The target was an EfeO-type cupredoxin-like domain-containing protein from Bacilli.

Target sequence: MFGKISNEVKVTVDGGYKPDHFKLKAGVPAKVTFVRVSDKGCTQQVIFNGEKRDLPLNQPITFEFTPAEKETIDWSCGMKMVHGKYVVK

Starting nanobody, numbered sequentially along the chain: EVKLVESGGGLVQPGGSLRLSCAASGFTTIIDVMGWYRQTPGKQRDLVADINYDGTTTYGDSVKGRFTISRDNTKNTVYLQMNSLKPEDTAVYYCAAEPFDAEGLIYWGQGTQVTVSS

Predicted structure:
Amino acid sequence: MFGKISNEVKVTVDGGYKPDHFKLKAGVPAKVTFVRVSDKGCTQQVIFNGEKRDLPLNQPITFEFTPAEKETIDWSCGMKMVHGKYVVK
Amino acid sequence: EVKLVESGGGLVQPGGSLRLSCAASGFTTIIDVMGWYRQTPGKQRDLVADINYDGTTTYGDSVKGRFTISRDNTKNTVYLQMNSLKPEDTAVYYCAAEPFDAEGLIYWGQGTQVTVSS
């Protein structure tokens, strides 16, 4: 849907990220939750907003922050082999 | 240079079908939303259908059940299958695309005429 942005995002981790791209609105509190559902790939950890966290199987791991600037941010697994991006609008 | 190229418009009888295509080129990011708007002379452009990168779709009320939007992310191409066409569907159909970037601009094609008449 054109112009629609949700600052609450769930990322399913199953050897990769789904979604691997999403949008956040600047100045609105955001919650990005990772849920790892398999042992596939190198995605047992995530590096998101400069913070590395473990993703225990089937446990939600949530990052809370308020994005301030319009920019594109890369995030990845702990080994920096699998990537995603978000855009702040 | 960003470019959206529509094709598949034309003249068709009521009850007929058409398939519109729109190929996008020149985008440096993933295209978040692709879709179709239509316009008759003297009126605003109305949403026909859109589809997000993840496959989520939205349809205008007047086309639900008759039109189907789809996209091929490997080709940056969006399709509109138009079935059970009515004279009221006569319009210029515009392709639209919103890239996945911080500017969030919506890009438009030149339009393709669809005419539904006996």

All structures and binding outcomes here were computed, and none was measured in an experiment.

Trial 1 changed A to V at position 102, in CDR3, where the alanine only grazed target V87, V88 and K89. On this substitution, predicted binding improved, and the variant became the template, the best design so far and the base for further changes. The valine rested against target E71 and V87, probably bridging a gap that a methyl group could not.

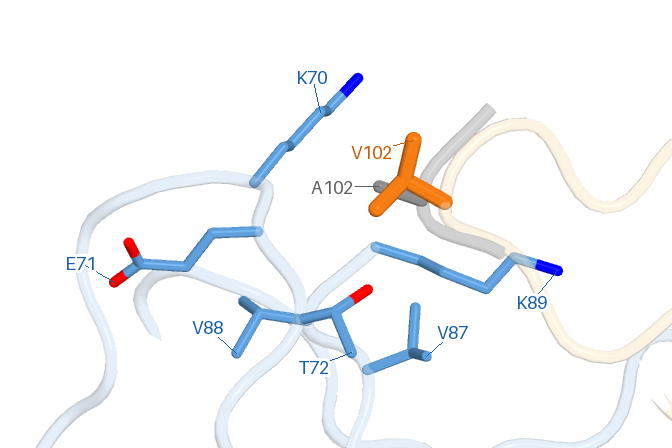
A to V at position 102 near target E71, V87 and K89, with the old side chain gray, the new one orange and target residues blue. Each close-up shows one of several predicted models, with close polar atoms joined by dashes; some don't hold up in repeat predictions, and the text doesn't count them.

Trial 2 combined E to L at position 98 with I to F at position 106. Both original CDR3 residues touched target F2, and E98 also formed salt bridges to target K23 and K89 and a hydrogen bond to the G3 backbone. With these applied, predicted binding was greatly reduced, and the template stood. No reliable pose emerged. Lost charge pairing or crowding around F2 could have been responsible.

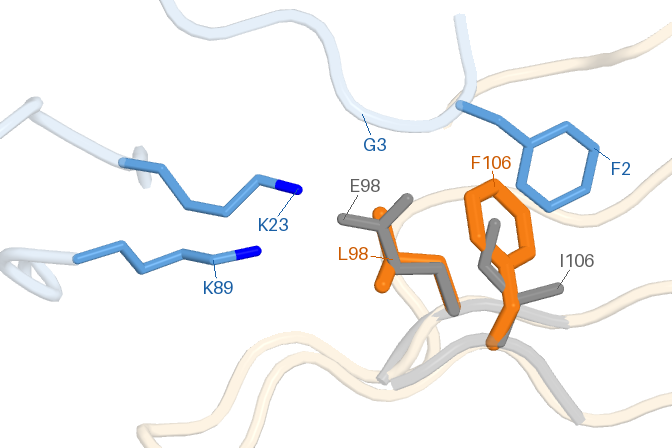
E to L at position 98 and I to F at position 106, overlaid on the earlier pose by target F2, G3, K23 and K89.

Trial 3 changed I to R at position 30, in CDR1, and F to L at position 100, in CDR3. The isoleucine had touched target H21, while the phenylalanine spanned two target strands, H21 to K23 and K85 to V87. The mutant was classed as strongly affinity-reducing in the prediction and was dropped. It could not be placed with confidence. Leucine may have been too small for the ring's site, though the arginine could also have contributed.

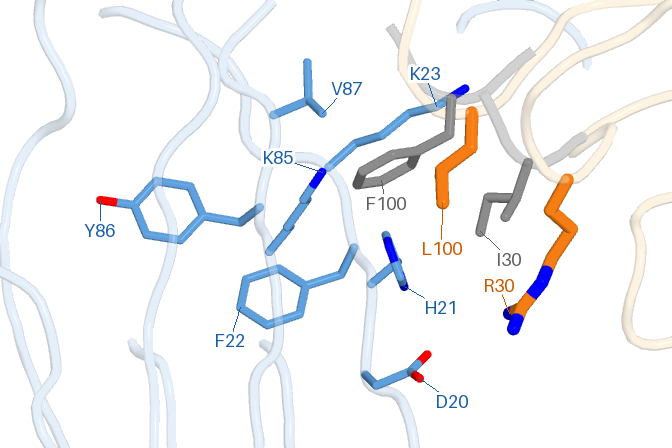
I to R at position 30 and F to L at position 100, with target D20 to K23 and K85 to V87.

Trial 4 changed I to L at position 30, against target H21. This counted as a predicted upgrade to binding, and L30 entered the template. The leucine still touched H21, while binder F100 lost contact with target K85, Y86 and V87. These contacts did not explain the gain.

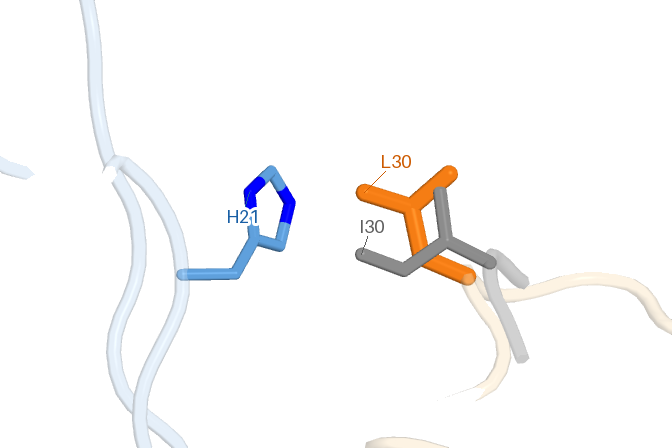
I to L at position 30, beside target H21.

Trial 5 paired D to Y at position 32, in CDR1, with G to D at position 104, in CDR3. D32 had formed a salt bridge with target K23, and G104 had scarcely reached target K89. For this pair, modelled binding improved, and both were kept. Y32 lay against target F22 and K23, and D104 formed a salt bridge with K89. Binder Y53 gained hydrogen bonds to the backbone of target D20 and H21, and the backbone of binder P99 gained one to K23. Aromatic packing and the new charge pair may both have helped.

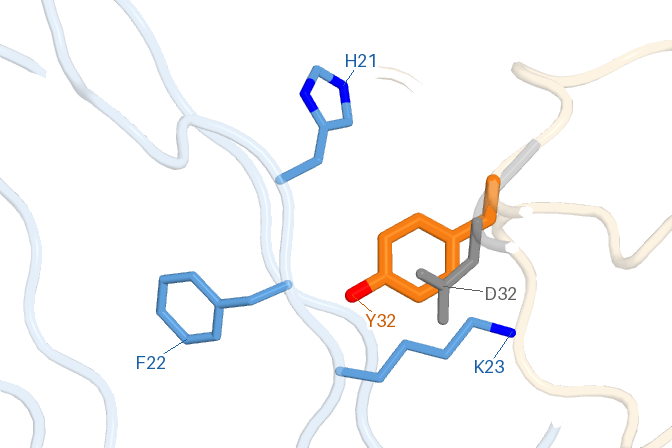
D to Y at position 32, with target H21, F22 and K23.

Trial 6 changed M to E at position 34, in CDR1, and P to D at position 99, in CDR3. The methionine had brushed target F2, and the proline's backbone had bonded to target K23. With both applied, binding was expected to fall sharply, so neither was kept. There was no dependable pose. A charge at a normally buried position, or the loss of proline's rigidity, may have disturbed the loops.

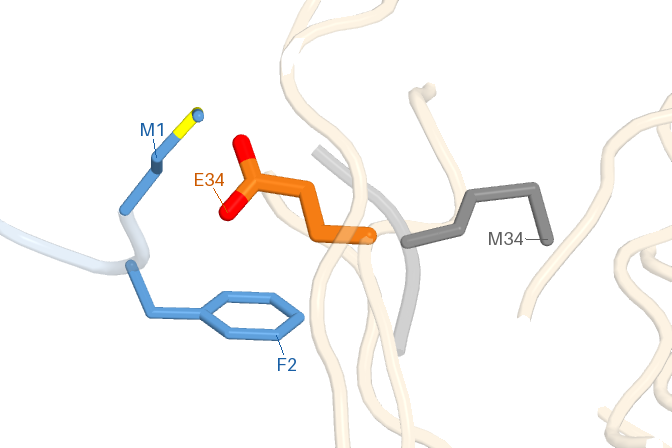
M to E at position 34, overlaid on the earlier pose near target M1 and F2.

Trial 7 changed Y to N at position 32, where the ring had covered target F22 and K23. The computed classification was strongly affinity-reducing, and Y32 stayed. Asparagine reached only K23. Binder Y53 lost its bonds to the target backbone, and binder E98 its salt bridge to target K89, suggesting that the ring also helped seat neighboring loops.

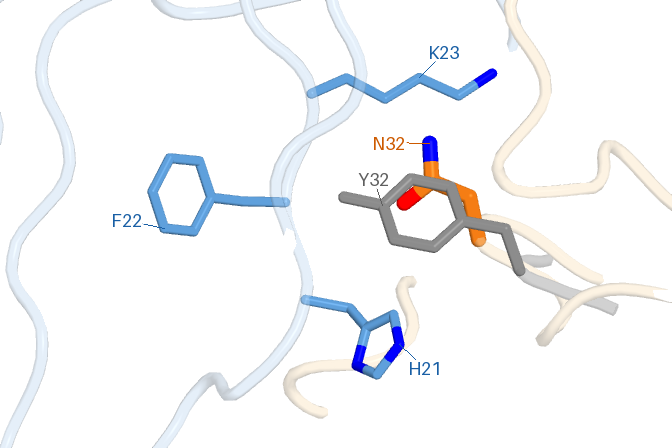
Y to N at position 32, with target H21, F22 and K23.

Trial 8 made two CDR1 substitutions, Y to E at position 32 and G to Y at position 35. The tyrosine had lain on target F22 and K23, and the glycine at the edge of target F2. The pair amounted to a large predicted downgrade and was discarded. No convincing complex was modelled. Losing the ring at 32 plausibly hurt, and there may have been no room for one at 35.

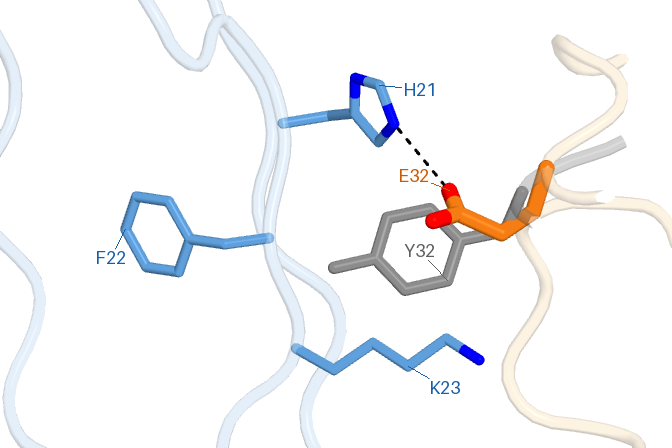
Y to E at position 32, with target H21, F22 and K23.

Trial 9 changed F to W at position 100, which in the current template contacted target H21 to K23 and K85 to V87. Here, predicted binding suffered badly, and F100 was retained. Tryptophan reached target T72 and hydrogen-bonded to the F22 backbone, but no longer packed against F22, and binder E98 lost its salt bridge to target K89. The larger ring probably fitted less well between the strands.

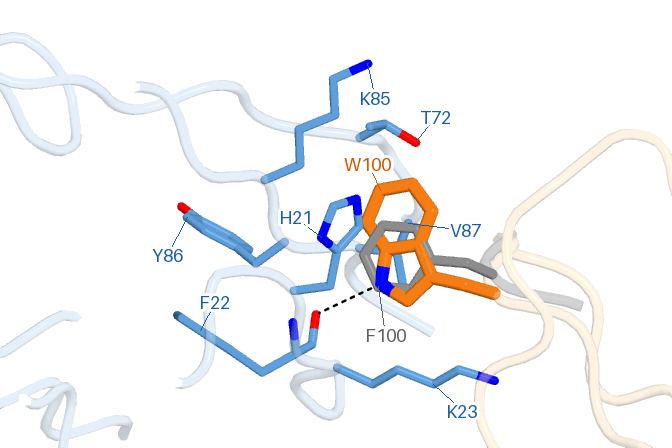
F to W at position 100, among target H21 to K23, T72 and K85 to V87.

Trial 10 changed F to Y at position 100, against the same two target strands. With tyrosine in place, computed binding was much reduced, and the template was unchanged. The new residue made hydrogen bonds to the backbone of target F22, K85 and V87 and kept all the packing except that on K85. Those bonds may not have repaid the cost of stripping water from a hydroxyl and fitting it into a snug site.

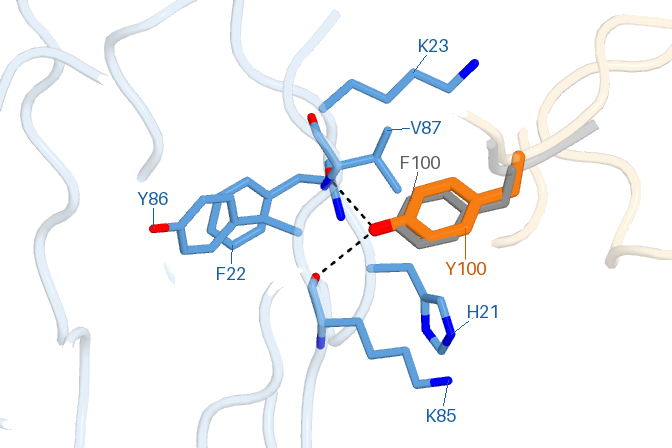
F to Y at position 100, among target H21 to K23 and K85 to V87.

Trial 11 combined Y to M at position 32 with A to M at position 97, in CDR3. The tyrosine had contacted target F22 and K23, while the alanine hardly met target F2. The mutant was predicted to be affinity-reducing and was set aside. M32 touched target H21 instead, and M97 remained marginal. CDR3 gained contacts with target T72 and K89, but binder P99 lost its bond to K23, and F100 its packing on F22 and K23. A looser hold on that strand was a plausible cause.

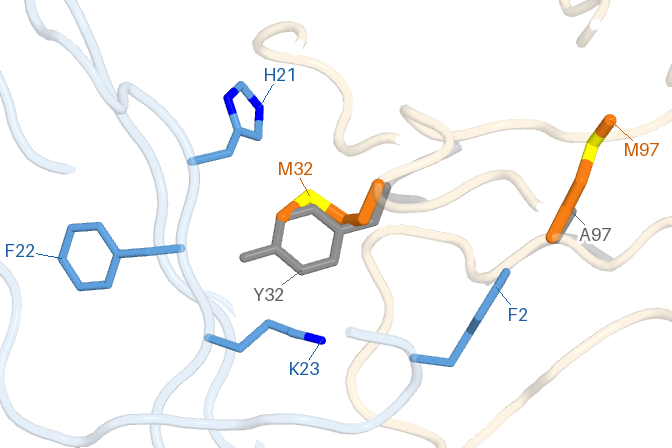
Y to M at position 32 and A to M at position 97, with target F2 and H21 to K23.

Trial 12 changed T to W at position 56, in CDR2, and E to Q at position 98. The threonine had touched target M1, and the glutamate target F2, G3, K23 and K89. This was a steep downgrade in modelled binding, and the template stood. The pose was too uncertain to read. Glutamine keeps glutamate's shape but cannot form salt bridges, a likely cost, although the bulky tryptophan could not be ruled out.

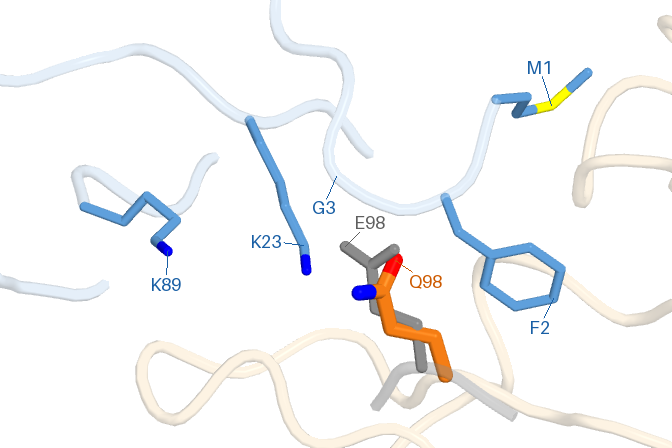
E to Q at position 98, with target F2, G3, K23 and K89.

Trial 13 changed V to E at position 102, where the valine sat against target K70, E71 and V87. On this change, predicted binding suffered heavily, so V102 stayed. The glutamate found no stable partner and the pose shifted, with new binder contacts to target G3 and K4 and the loss of binder Y53's bonds to target D20 and H21. Lost nonpolar packing and repulsion from E71 were likely reasons.

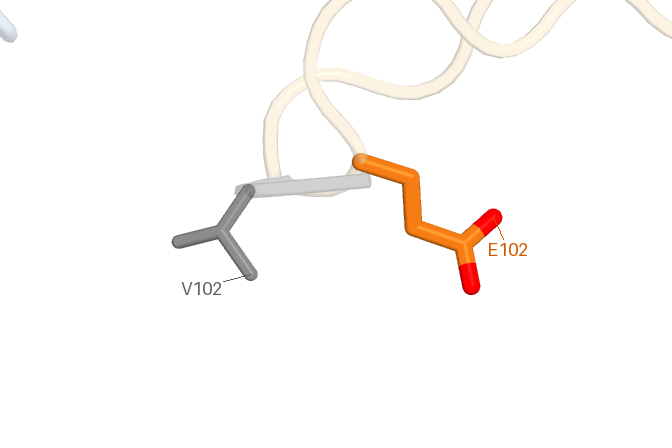
V to E at position 102, with the old binder laid onto the new pose.

Trial 14 changed D to L at position 50, in CDR2. The aspartate had touched target M1 and F2 and hydrogen-bonded to the M1 backbone. With leucine there, binding was predicted to weaken, and D50 was kept. Leucine preserved the packing without the bond, while binder V33 lost contact with M1 and binder E98 lost its bond to target G3. A polar group here seemed to help position the target's N-terminus.

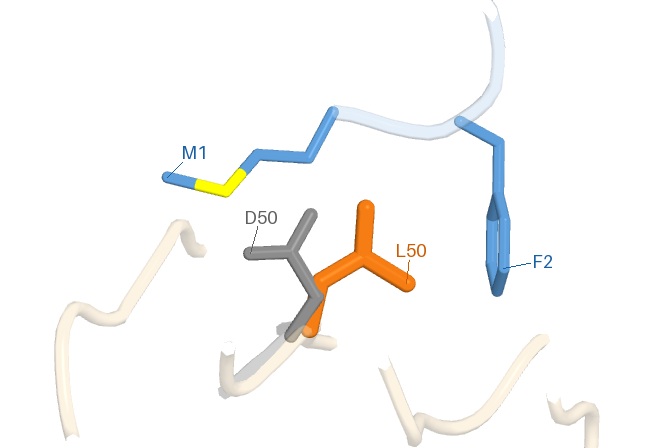
D to L at position 50, beside target M1 and F2.

Trial 15 joined P to D at position 99 with F to Y at position 100. The proline's backbone had bonded to target K23, and the phenylalanine had bridged the H21 and V87 strands. The mutant's predicted class was strongly affinity-reducing, and it was not carried forward. No trustworthy pose was found. Tyrosine had been costly alone, so the aspartate's share was unclear.

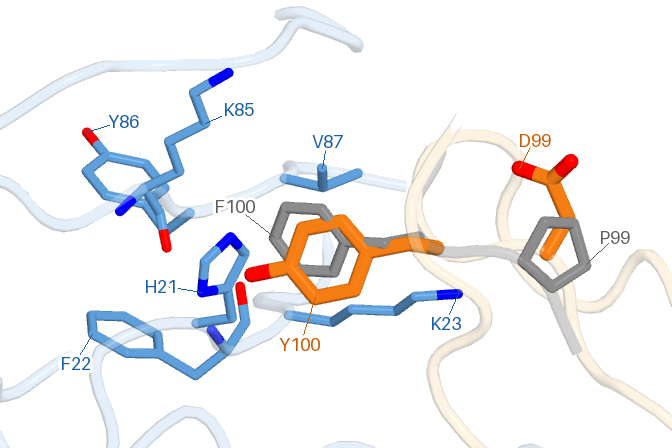
P to D at position 99 and F to Y at position 100, overlaid on the earlier pose by target H21 to K23 and K85 to V87.

Trial 16 changed D to S at position 101, a CDR3 residue that only skimmed target K23 and V87. This was about neutral for predicted binding, and the template kept D101. Serine made similarly faint contact with target V87 and K89, so neither side chain appeared to contribute much.

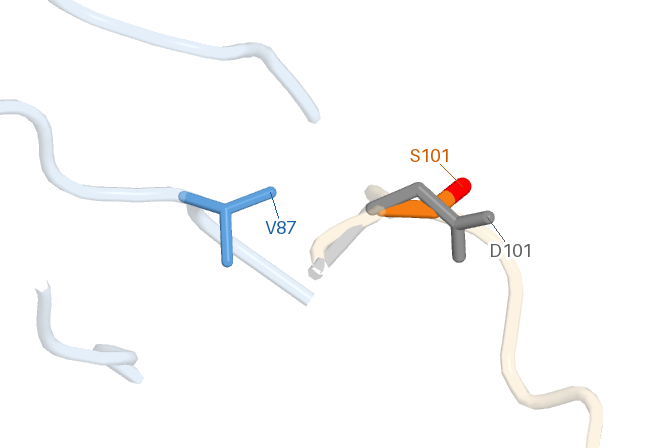
D to S at position 101, near target V87.

Trial 17 made two CDR2 substitutions, D to L at position 54 and T to D at position 56. D54 had lacked a consistent partner, and T56 had touched target M1. With both applied, predicted binding was enhanced, and the variant became the template. L54 settled on target P19 and F22, and D56 against target K4. Binder Y32 and D50 gained bonds to the backbone of target K23 and G3 respectively, while binder Y53 lost its bonds to the target backbone. Covering a nonpolar patch and placing an acid near a lysine could each have helped, but neither was tested alone.

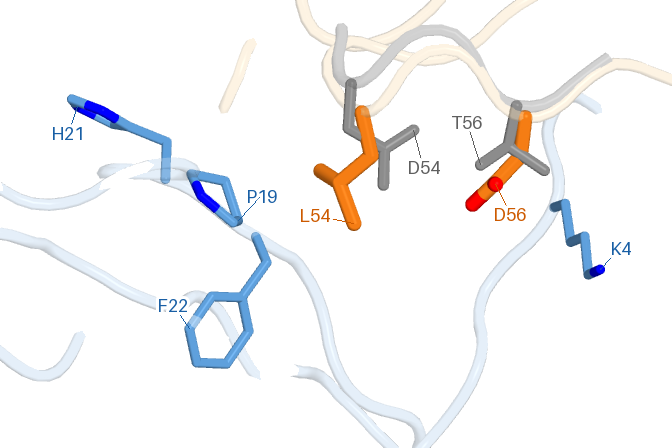
D to L at position 54 and T to D at position 56, with the old binder laid onto the new pose by target K4, P19, H21 and F22.

That variant was the best overall, carrying L30, Y32, L54, D56, V102 and D104. It ranked far above the start in predicted binding, and its interface was modelled with moderate confidence.

Final sequence: EVKLVESGGGLVQPGGSLRLSCAASGFTTLIYVMGWYRQTPGKQRDLVADINYLGDTTYGDSVKGRFTISRDNTKNTVYLQMNSLKPEDTAVYYCAAEPFDVEDLIYWGQGTQVTVSS

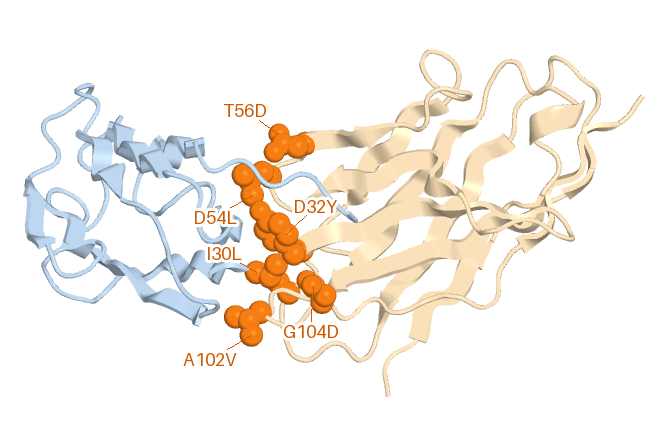
The whole final complex, with the target pale blue, the binder pale orange and side chains that differ from the start as orange spheres.

The predictions favored a binder that covered the target's strands at H21 to K23 and K85 to V87 while holding its N-terminal loop. Phenylalanine at binder position 100 bridged the strands, and tyrosine at 32 covered target F22 and K23. Aliphatic side chains suited the edges, with L30 on target H21, V102 on target K70, E71 and V87, and possibly L54 on target P19 and F22. Binder V33, Y37, A96 and I106 surrounded target F2, with D50 bonding to the backbone nearby. Binder acids faced target lysines, E98 at K23 and K89, D104 at K89 and D56 at K4, though their support came only from paired substitutions.

The predictions disfavored a larger or more polar ring at 100, removal of the ring at 32, an acid at 102 and leucine at 50. Every variant that replaced E98 or P99 also fared much worse, always alongside another change. Extra hydrogen bonds were not enough to improve predicted binding where a plain nonpolar ring already fitted.